User: How does this minibinder sit on its target, the tRNA threonylcarbamoyladenosine biosynthesis protein TsaE from Chrysiogenaceae?

Target: MTTEIKVTTSSEDDTFSLGETIASRIPGPIIIGLKGQLGAGKTTLVKGIARGLGIDPDTVTSPTYSIAQHYEASPHSLCHCDLYRLHSEDDFYHSGIDEMLEDAIAVVEWPEMLPAAITTSSAYGEITLSAISEHERLVSLRLPFWAEGQELPAGE

Starting binder: PPGLPPIKIQIPLGPEPDEIAERVLDGVAAFAVDLIVFFRLEPPRRVEVEIVPSPEFAGTEKARQYIARLEELIRERYERALRRLAQ

A model of the two together, with the target as the first chain:
């Protein structure tokens, strides 16, 4: 069962910091679908996640026309993808994106194009950002269940 | 900074089979505490936390039990987190 938590943030700095916190709890490879309208704060959140993984957030750019961007990090790299331009599940597999997502912490925009095998797996989560007002965002976090005391201490 | 609205954390809660309820509540508490600690301590912000049972679940005895248990788990984990930070 996937746990949901909703956070209302009131600035871009809050959204960035939320991304940083999310990254600190990721125990290993995961695919996170990222939803939200343009301007909802998706790039800010990804920059925060990158910072939490030890990646310079200023190097993070939109993957819309490149489809996928890879950022080296240890113990796990960040893969930031935008699947908007894909037309089918076959496009996904023929593009090599499935291989890029292996063994990575992946943030995937337009996750509706992900195969059902991925979105139904235990290593899949979803984040949705909505603008409530000019400065407020509602961030819905449906992330895999994280329990203290499990055998996942080394990558922290 | 002074004057910013509080960070609001909502924890939606629905019915769970008794067999997995404790595990689900414990995982929710762990995740919630990470968010609470982060926003309250680095940098300090006012944080409001609300447990929100679904409409069909709200008002049931089981919902009251789950809310009480979740509050206890959050308190226990938060105190543990503070002790670790003090080391």
């Amino acid at each position: 069962m996937t746990t949901e938590i909703k956070v209302t943030t009131s600035s871009e700095d809050d959204t960035f910091s939320l991304g940083e916190t999310i990254a600190s709890r990721i125990p290993g490879p995961i695919i996170i679908g990222l939803k939200g309208q343009l301007g909802a704060g998706k790039t800010t959140l990804v920059k925060g996640i990158a910072r939490g993984l030890g990646i310079d957030p200023d190097t993070v750019t939109s993957p819309t026309y490149s489809i996928a961007q890879h950022y080296e990090a240890s113990p796990h790299s960040l893969c930031h993808c935008d699947l908007y331009r894909l037309h089918s599940e076959d496009d996904f597999y023929h593009s090599g994106i499935d291989e890029m997502l292996e063994d990575a912490i992946a943030v995937v925009e337009w996750p509706e194009m992900l195969p059902a095998a991925i979105t139904t797996s235990s290593a899949y989560g979803e984040i949705t950002l909505s603008a409530i007002s000019e400065h407020e965002r509602l961030v819905s976090l449906r992330l895999p269940f994280w329990a203290e005391g499990q055998e996942l201490p080394a990558g922290e | 900074p002074p004057g910013l609205p509080p960070i609001k954390i909502q924890i939606p809660l629905g019915p769970e089979p008794d067999e997995i309820a404790e595990r689900v509540l414990d995982g929710v508490a762990a995740f919630a505490v990470d968010l609470i600690v982060f926003f309250r301590l680095e940098p300090p912000r006012r944080v409001e936390v609300e447990i929100v049972p679904s409409p069909e679940f709200a008002g049931t005895e089981k919902a009251r039990q789950y809310i009480a248990r979740l509050e206890e788990l959050i308190r226990e984990r938060y105190e543990r987190a503070l002790r670790r930070l003090a080391q």

Model: All structures and binding outcomes here are computed, not measured. The binder's first strand pairs with a target strand, Lys8 to target Thr8 and Gln10 to target Lys6. On the binder's first helix, Phe31 rests against target Ile5, Leu141, Leu143 and Trp146, while Leu35, Phe38 and Phe39 cover a target helix. Binder Asp34, Arg45 and Arg77 form salt bridges with target Arg25, Asp14 and Glu148, respectively.

User: Binder Asp26, on the first helix, has no stable target contact. Does D26Q help, hurt or do nothing?

Model: It hurts predicted binding badly, leaving no reliable pose. The mutation removes a negative charge, but the contacts don't explain the loss.

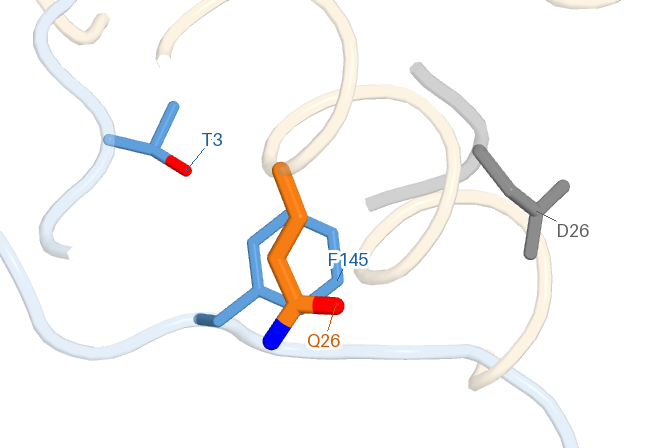
D26Q overlaid on the parent pose near target Thr3 and Phe145, with the old side chain gray, the new orange and target residues blue. Each close-up shows one of several predicted models, with close polar atoms joined by dashes; the text goes by what most predictions agree on, which may be fewer bonds.

User: Which way does affinity move with Q10E, I51V and I74L? Binder Gln10 pairs with target Lys6; the isoleucines, in the second strand and second helix, make no lasting contact.

Model: Predicted affinity falls steeply, and the placement becomes uncertain. No single mutation can be blamed yet.

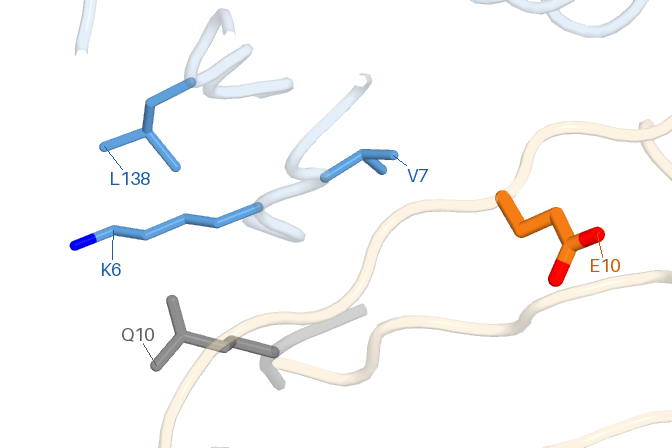
Q10E overlaid on the parent pose beside target Lys6, Val7 and Leu138.

User: How do P6T, E16W and D34E affect recognition? Binder loop residues Pro6 and Glu16 graze target Thr8 and Met1, and Asp34 bridges to target Arg25.

Model: Predicted recognition suffers. Binder Thr6 also brushes target Ser10, and Trp16 lies against target Met1. Binder Glu34 meets target Thr21 and Arg25 and hydrogen-bonds to Ser24, but the salt bridge goes, as do the binder's Pro12 and Phe31 contacts with target Lys6 and Leu143. Those losses may outweigh the gains.

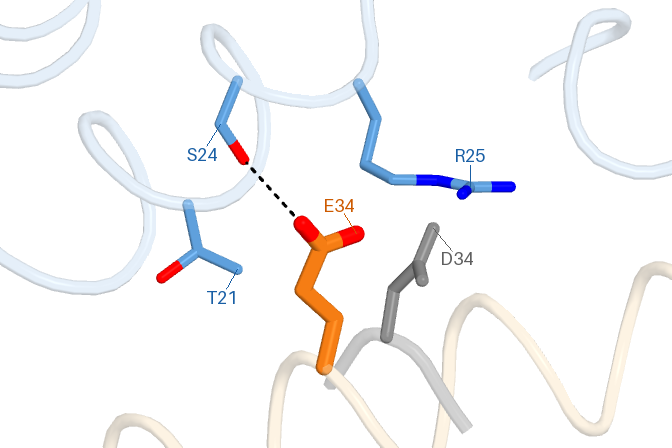
D34E with target Thr21, Ser24 and Arg25.

User: Would Q10E alone, at the backbone pairing with target Lys6, give a firmer hold?

Model: No, the modelled hold is far weaker, with no dependable pose. Glutamate should keep the backbone bond and could attract the lysine, so the cause is unclear.

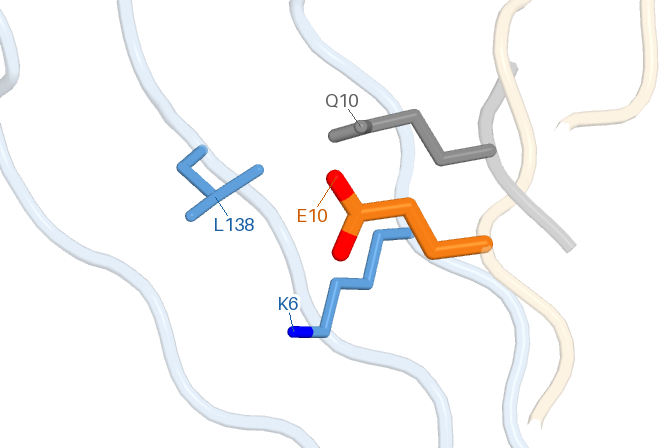
Q10E overlaid on the parent pose near target Lys6 and Leu138.

User: Would you keep or drop P5A, E16D and R23K? Binder Pro5 rests on target Ser10, Glu16 skims target Met1, and helical Arg23 has no regular partner.

Model: Drop them; predicted binding falls sharply and no clear pose emerges. Alanine loosens a loop and the other two shorten side chains, but their effects can't be separated.

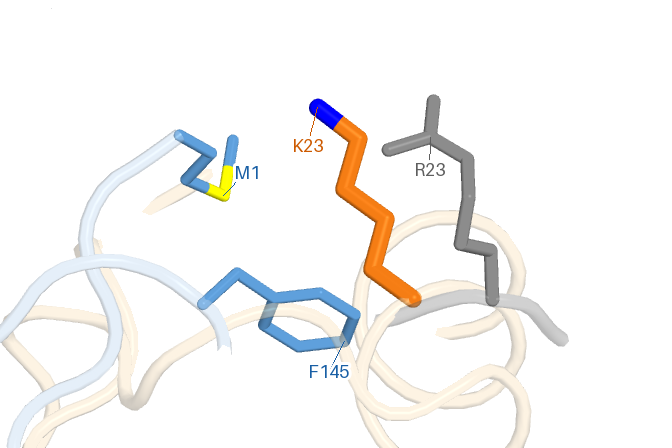
R23K overlaid on the parent pose near target Met1 and Phe145.

User: Rate L35F, F38A and R77F. Binder Leu35 and Phe38 cover target Thr21 and Ser17, and Arg77 pairs with target Glu148.

Model: They hurt predicted binding greatly, and the pose is unresolved. Reshaping the helix face while removing a salt bridge may disrupt too much.

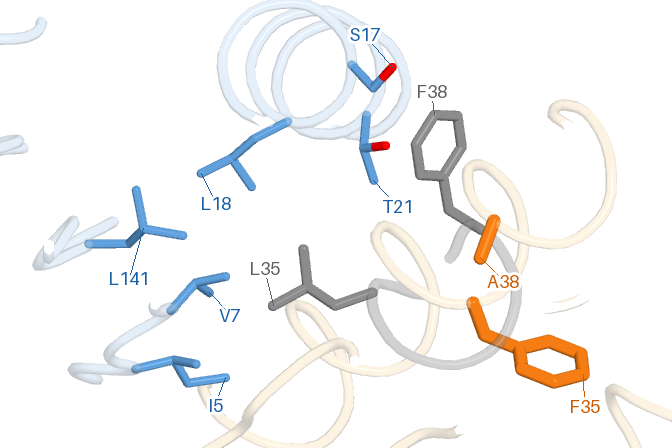
L35F and F38A overlaid on the parent pose near target Ser17, Leu18 and Thr21.

User: Where does affinity go with R23E, reversing the charge of the unpartnered binder Arg23?

Model: Upward, in the prediction, so this becomes the parent sequence. Glu23 has no steady partner either. Binder Phe31 gains target Thr21 and loses Leu143, while binder Val28 leaves target Thr3. The helix may settle differently, though the contacts don't explain the gain.

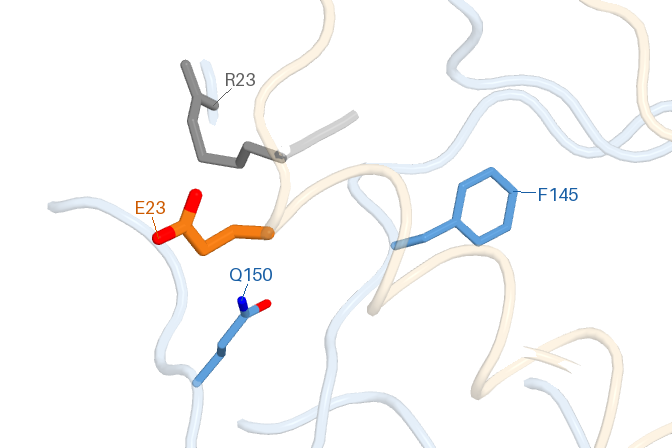
R23E near target Phe145 and Gln150.

User: What do P12I, D26Q and F38V do to recognition? Binder Pro12 lies against target Glu4 and Lys6, Asp26 is unengaged, and Phe38 meets target Ser17.

Model: Predicted recognition suffers severely, without a trustworthy pose. D26Q is a suspect given its earlier result, and valine offers less surface than phenylalanine.

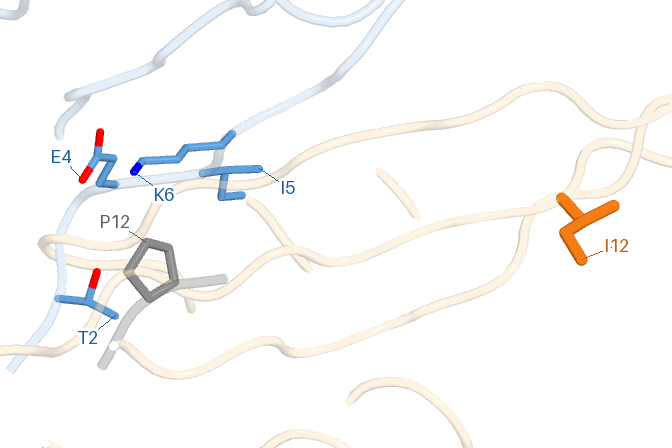
P12I overlaid on the parent pose beside target Thr2, Glu4, Ile5 and Lys6.

User: Would this parent hold more firmly with only D26Q, at that unengaged position?

Model: No, much less firmly, as modelled. Binder Gln26 just brushes target Gly149. Binder Val28 trades target Ile5 for Thr3, target Thr21 passes from binder Phe31 to Phe38, and binder Pro12 loses target Lys6. The aspartate may help position the helix indirectly.

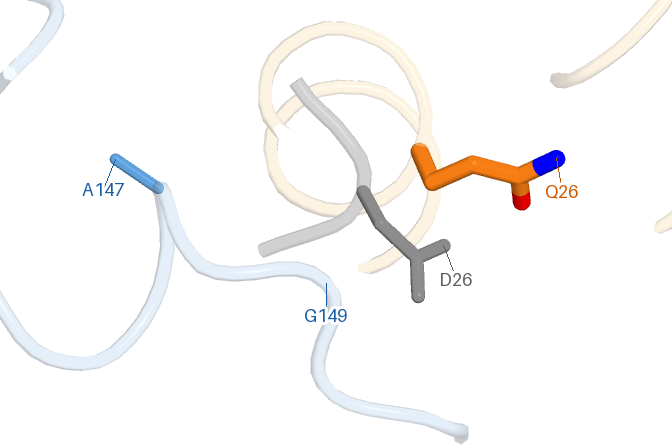
D26Q beside target Ala147 and Gly149.

User: Keep or drop Y66R? Binder Tyr66, in the second helix, has no lasting target contact.

Model: Drop it; predicted binding declines. Arg66 stays clear of the target too, so the ring may matter to the binder's own packing.

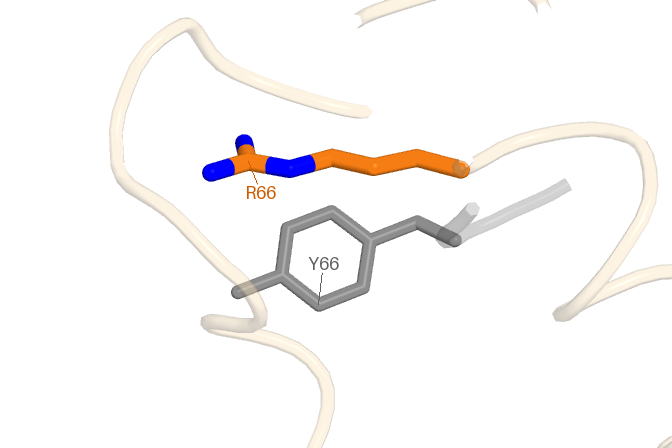
Y66R with the old binder overlaid on the new pose and no target residue close enough to draw.

User: Binder Ala30, on the first helix, lightly touches target Arg25. Is A30L helpful, harmful or neutral?

Model: Very harmful in the prediction, with no convincing placement. Leucine may be too bulky this close to the target.

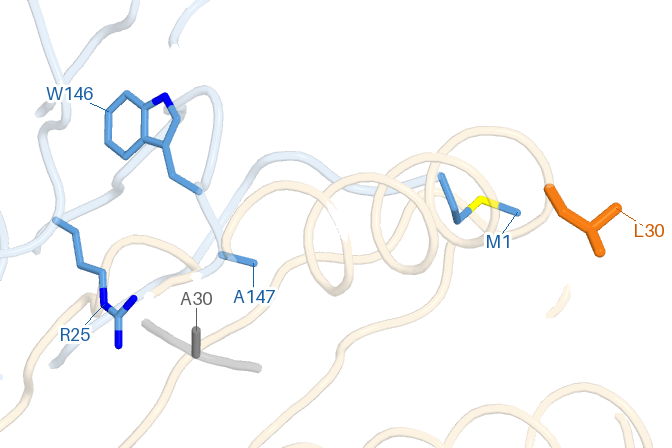
A30L overlaid on the parent pose near target Arg25, Trp146 and Ala147.

User: Which direction does P15G take affinity? Binder Pro15 grazes target Met1 from a loop.

Model: Far downward, as computed, and no pose is well defined. Glycine probably loosens the loop linking the binding strand and helix.

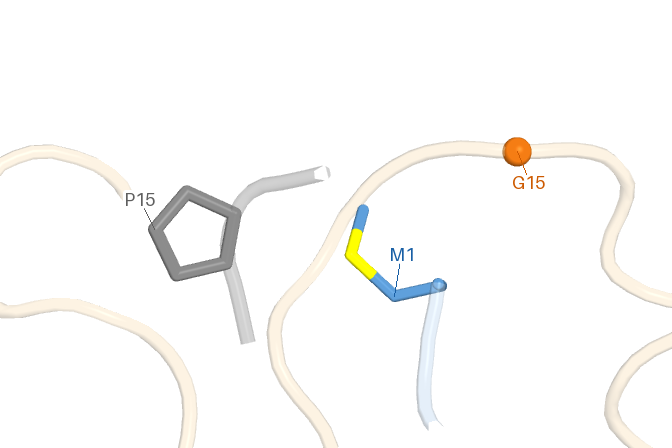
P15G overlaid on the parent pose near target Met1.

User: How does recognition respond to Q10E, P12I and E23R? Binder Gln10 pairs with target Lys6, Pro12 rests on target Glu4 and Lys6, and Glu23 has no partner.

Model: Predicted recognition improves, making this the parent sequence. Binder Glu10 keeps the pairing, and Ile12 keeps the packing while adding a backbone bond to target Glu4. Binder Ile11 meets target Ile5, and binder Gly14 and Glu16 bond to target Thr3 and Thr2. The restored binder Arg23 lies against target Ala147 and Gly149, bonding to the former's backbone.

Isoleucine has the backbone NH that proline lacks, which plausibly extends the strand pairing. Still, Q10E and P12I each appear in poorer variants, so the credit belongs to the combination.

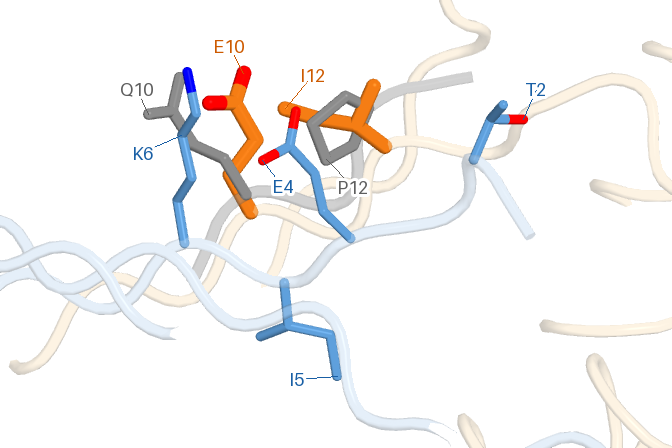
P12I and Q10E beside target Thr2, Glu4, Ile5 and Lys6.

User: Would I7N, E16D and R23W tighten the hold? Binder Ile7 rests on target Asp14, Glu16 meets target Met1 and bonds to Thr2 and Thr3, and Arg23 bonds to target Ala147.

Model: No, the predicted hold weakens greatly and the pose is in doubt. Asparagine may pack poorly, aspartate may fall short, and tryptophan lacks arginine's flexible reach; any could contribute.

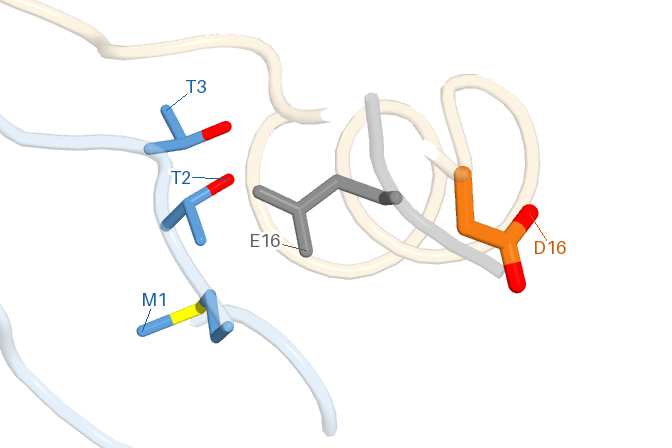
E16D overlaid on the parent pose near target Met1, Thr2 and Thr3.

User: Would you keep P5V, I9M and R77F? Binder Pro5 rests on target Ser10, Ile9 skims target Ile5 and Lys6, and Arg77 bonds to target Gln150's backbone, near the like-charged target Arg25.

Model: Drop them; predicted binding is much poorer, with no settled pose. Phenylalanine would remove the repulsion but also the hydrogen bond, and the other mutations may unsettle the strand.

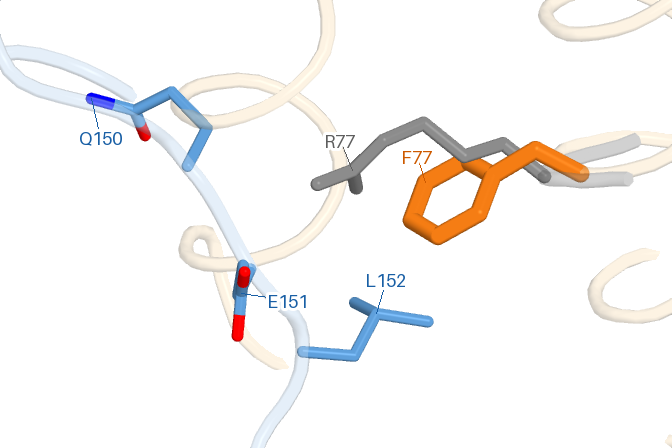
R77F overlaid on the parent pose near target Gln150, Glu151 and Leu152.

User: Which design is best overall?

Model: The one carrying Q10E and P12I, with Arg23 restored. Its predicted binding is far better than the start's, and its modelled interface is well defined.

Best binder: PPGLPPIKIEIILGPEPDEIAERVLDGVAAFAVDLIVFFRLEPPRRVEVEIVPSPEFAGTEKARQYIARLEELIRERYERALRRLAQ

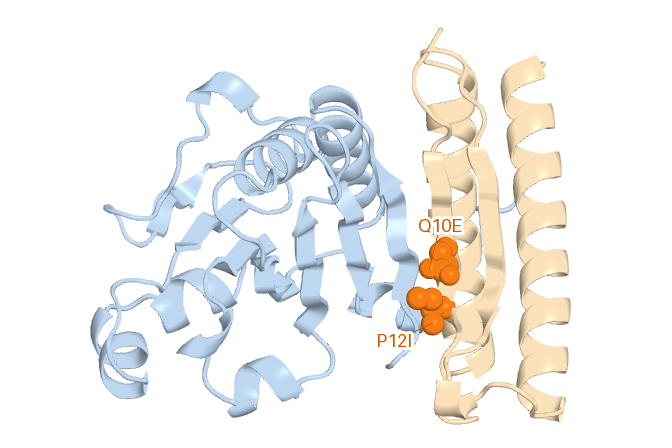
The final complex, with the target pale blue, the binder pale orange and side chains differing from the start as orange spheres.

User: What does this target want from a binder?

Model: The predictions favor a long strand pairing, from binder Lys8, Glu10 and Ile12 to target Thr8, Lys6 and Glu4, continued by binder Gly14 and Glu16 at target Thr3 and Thr2. Position 12 seems to want a free backbone NH, at least alongside Glu10.

They also favor a hydrophobic helix face. Binder Val28 and aromatic Phe31 meet the patch around target Ile5 and Trp146, while binder Leu35, Phe38 and Phe39 cover the helix bearing target Ser17 and Thr21. Around this, binder Asp34 and Arg45 complement the charges of target Arg25 and Asp14, and binder Arg23, Asp26 and Arg77 bond to the target backbone at Ala147 and Gln150.

Single mutations argue against glycine at binder position 15, glutamine at 26, bulky leucine at 30, arginine at 66, and Q10E on its own. Even residues with little or no target contact can carry much of the predicted binding.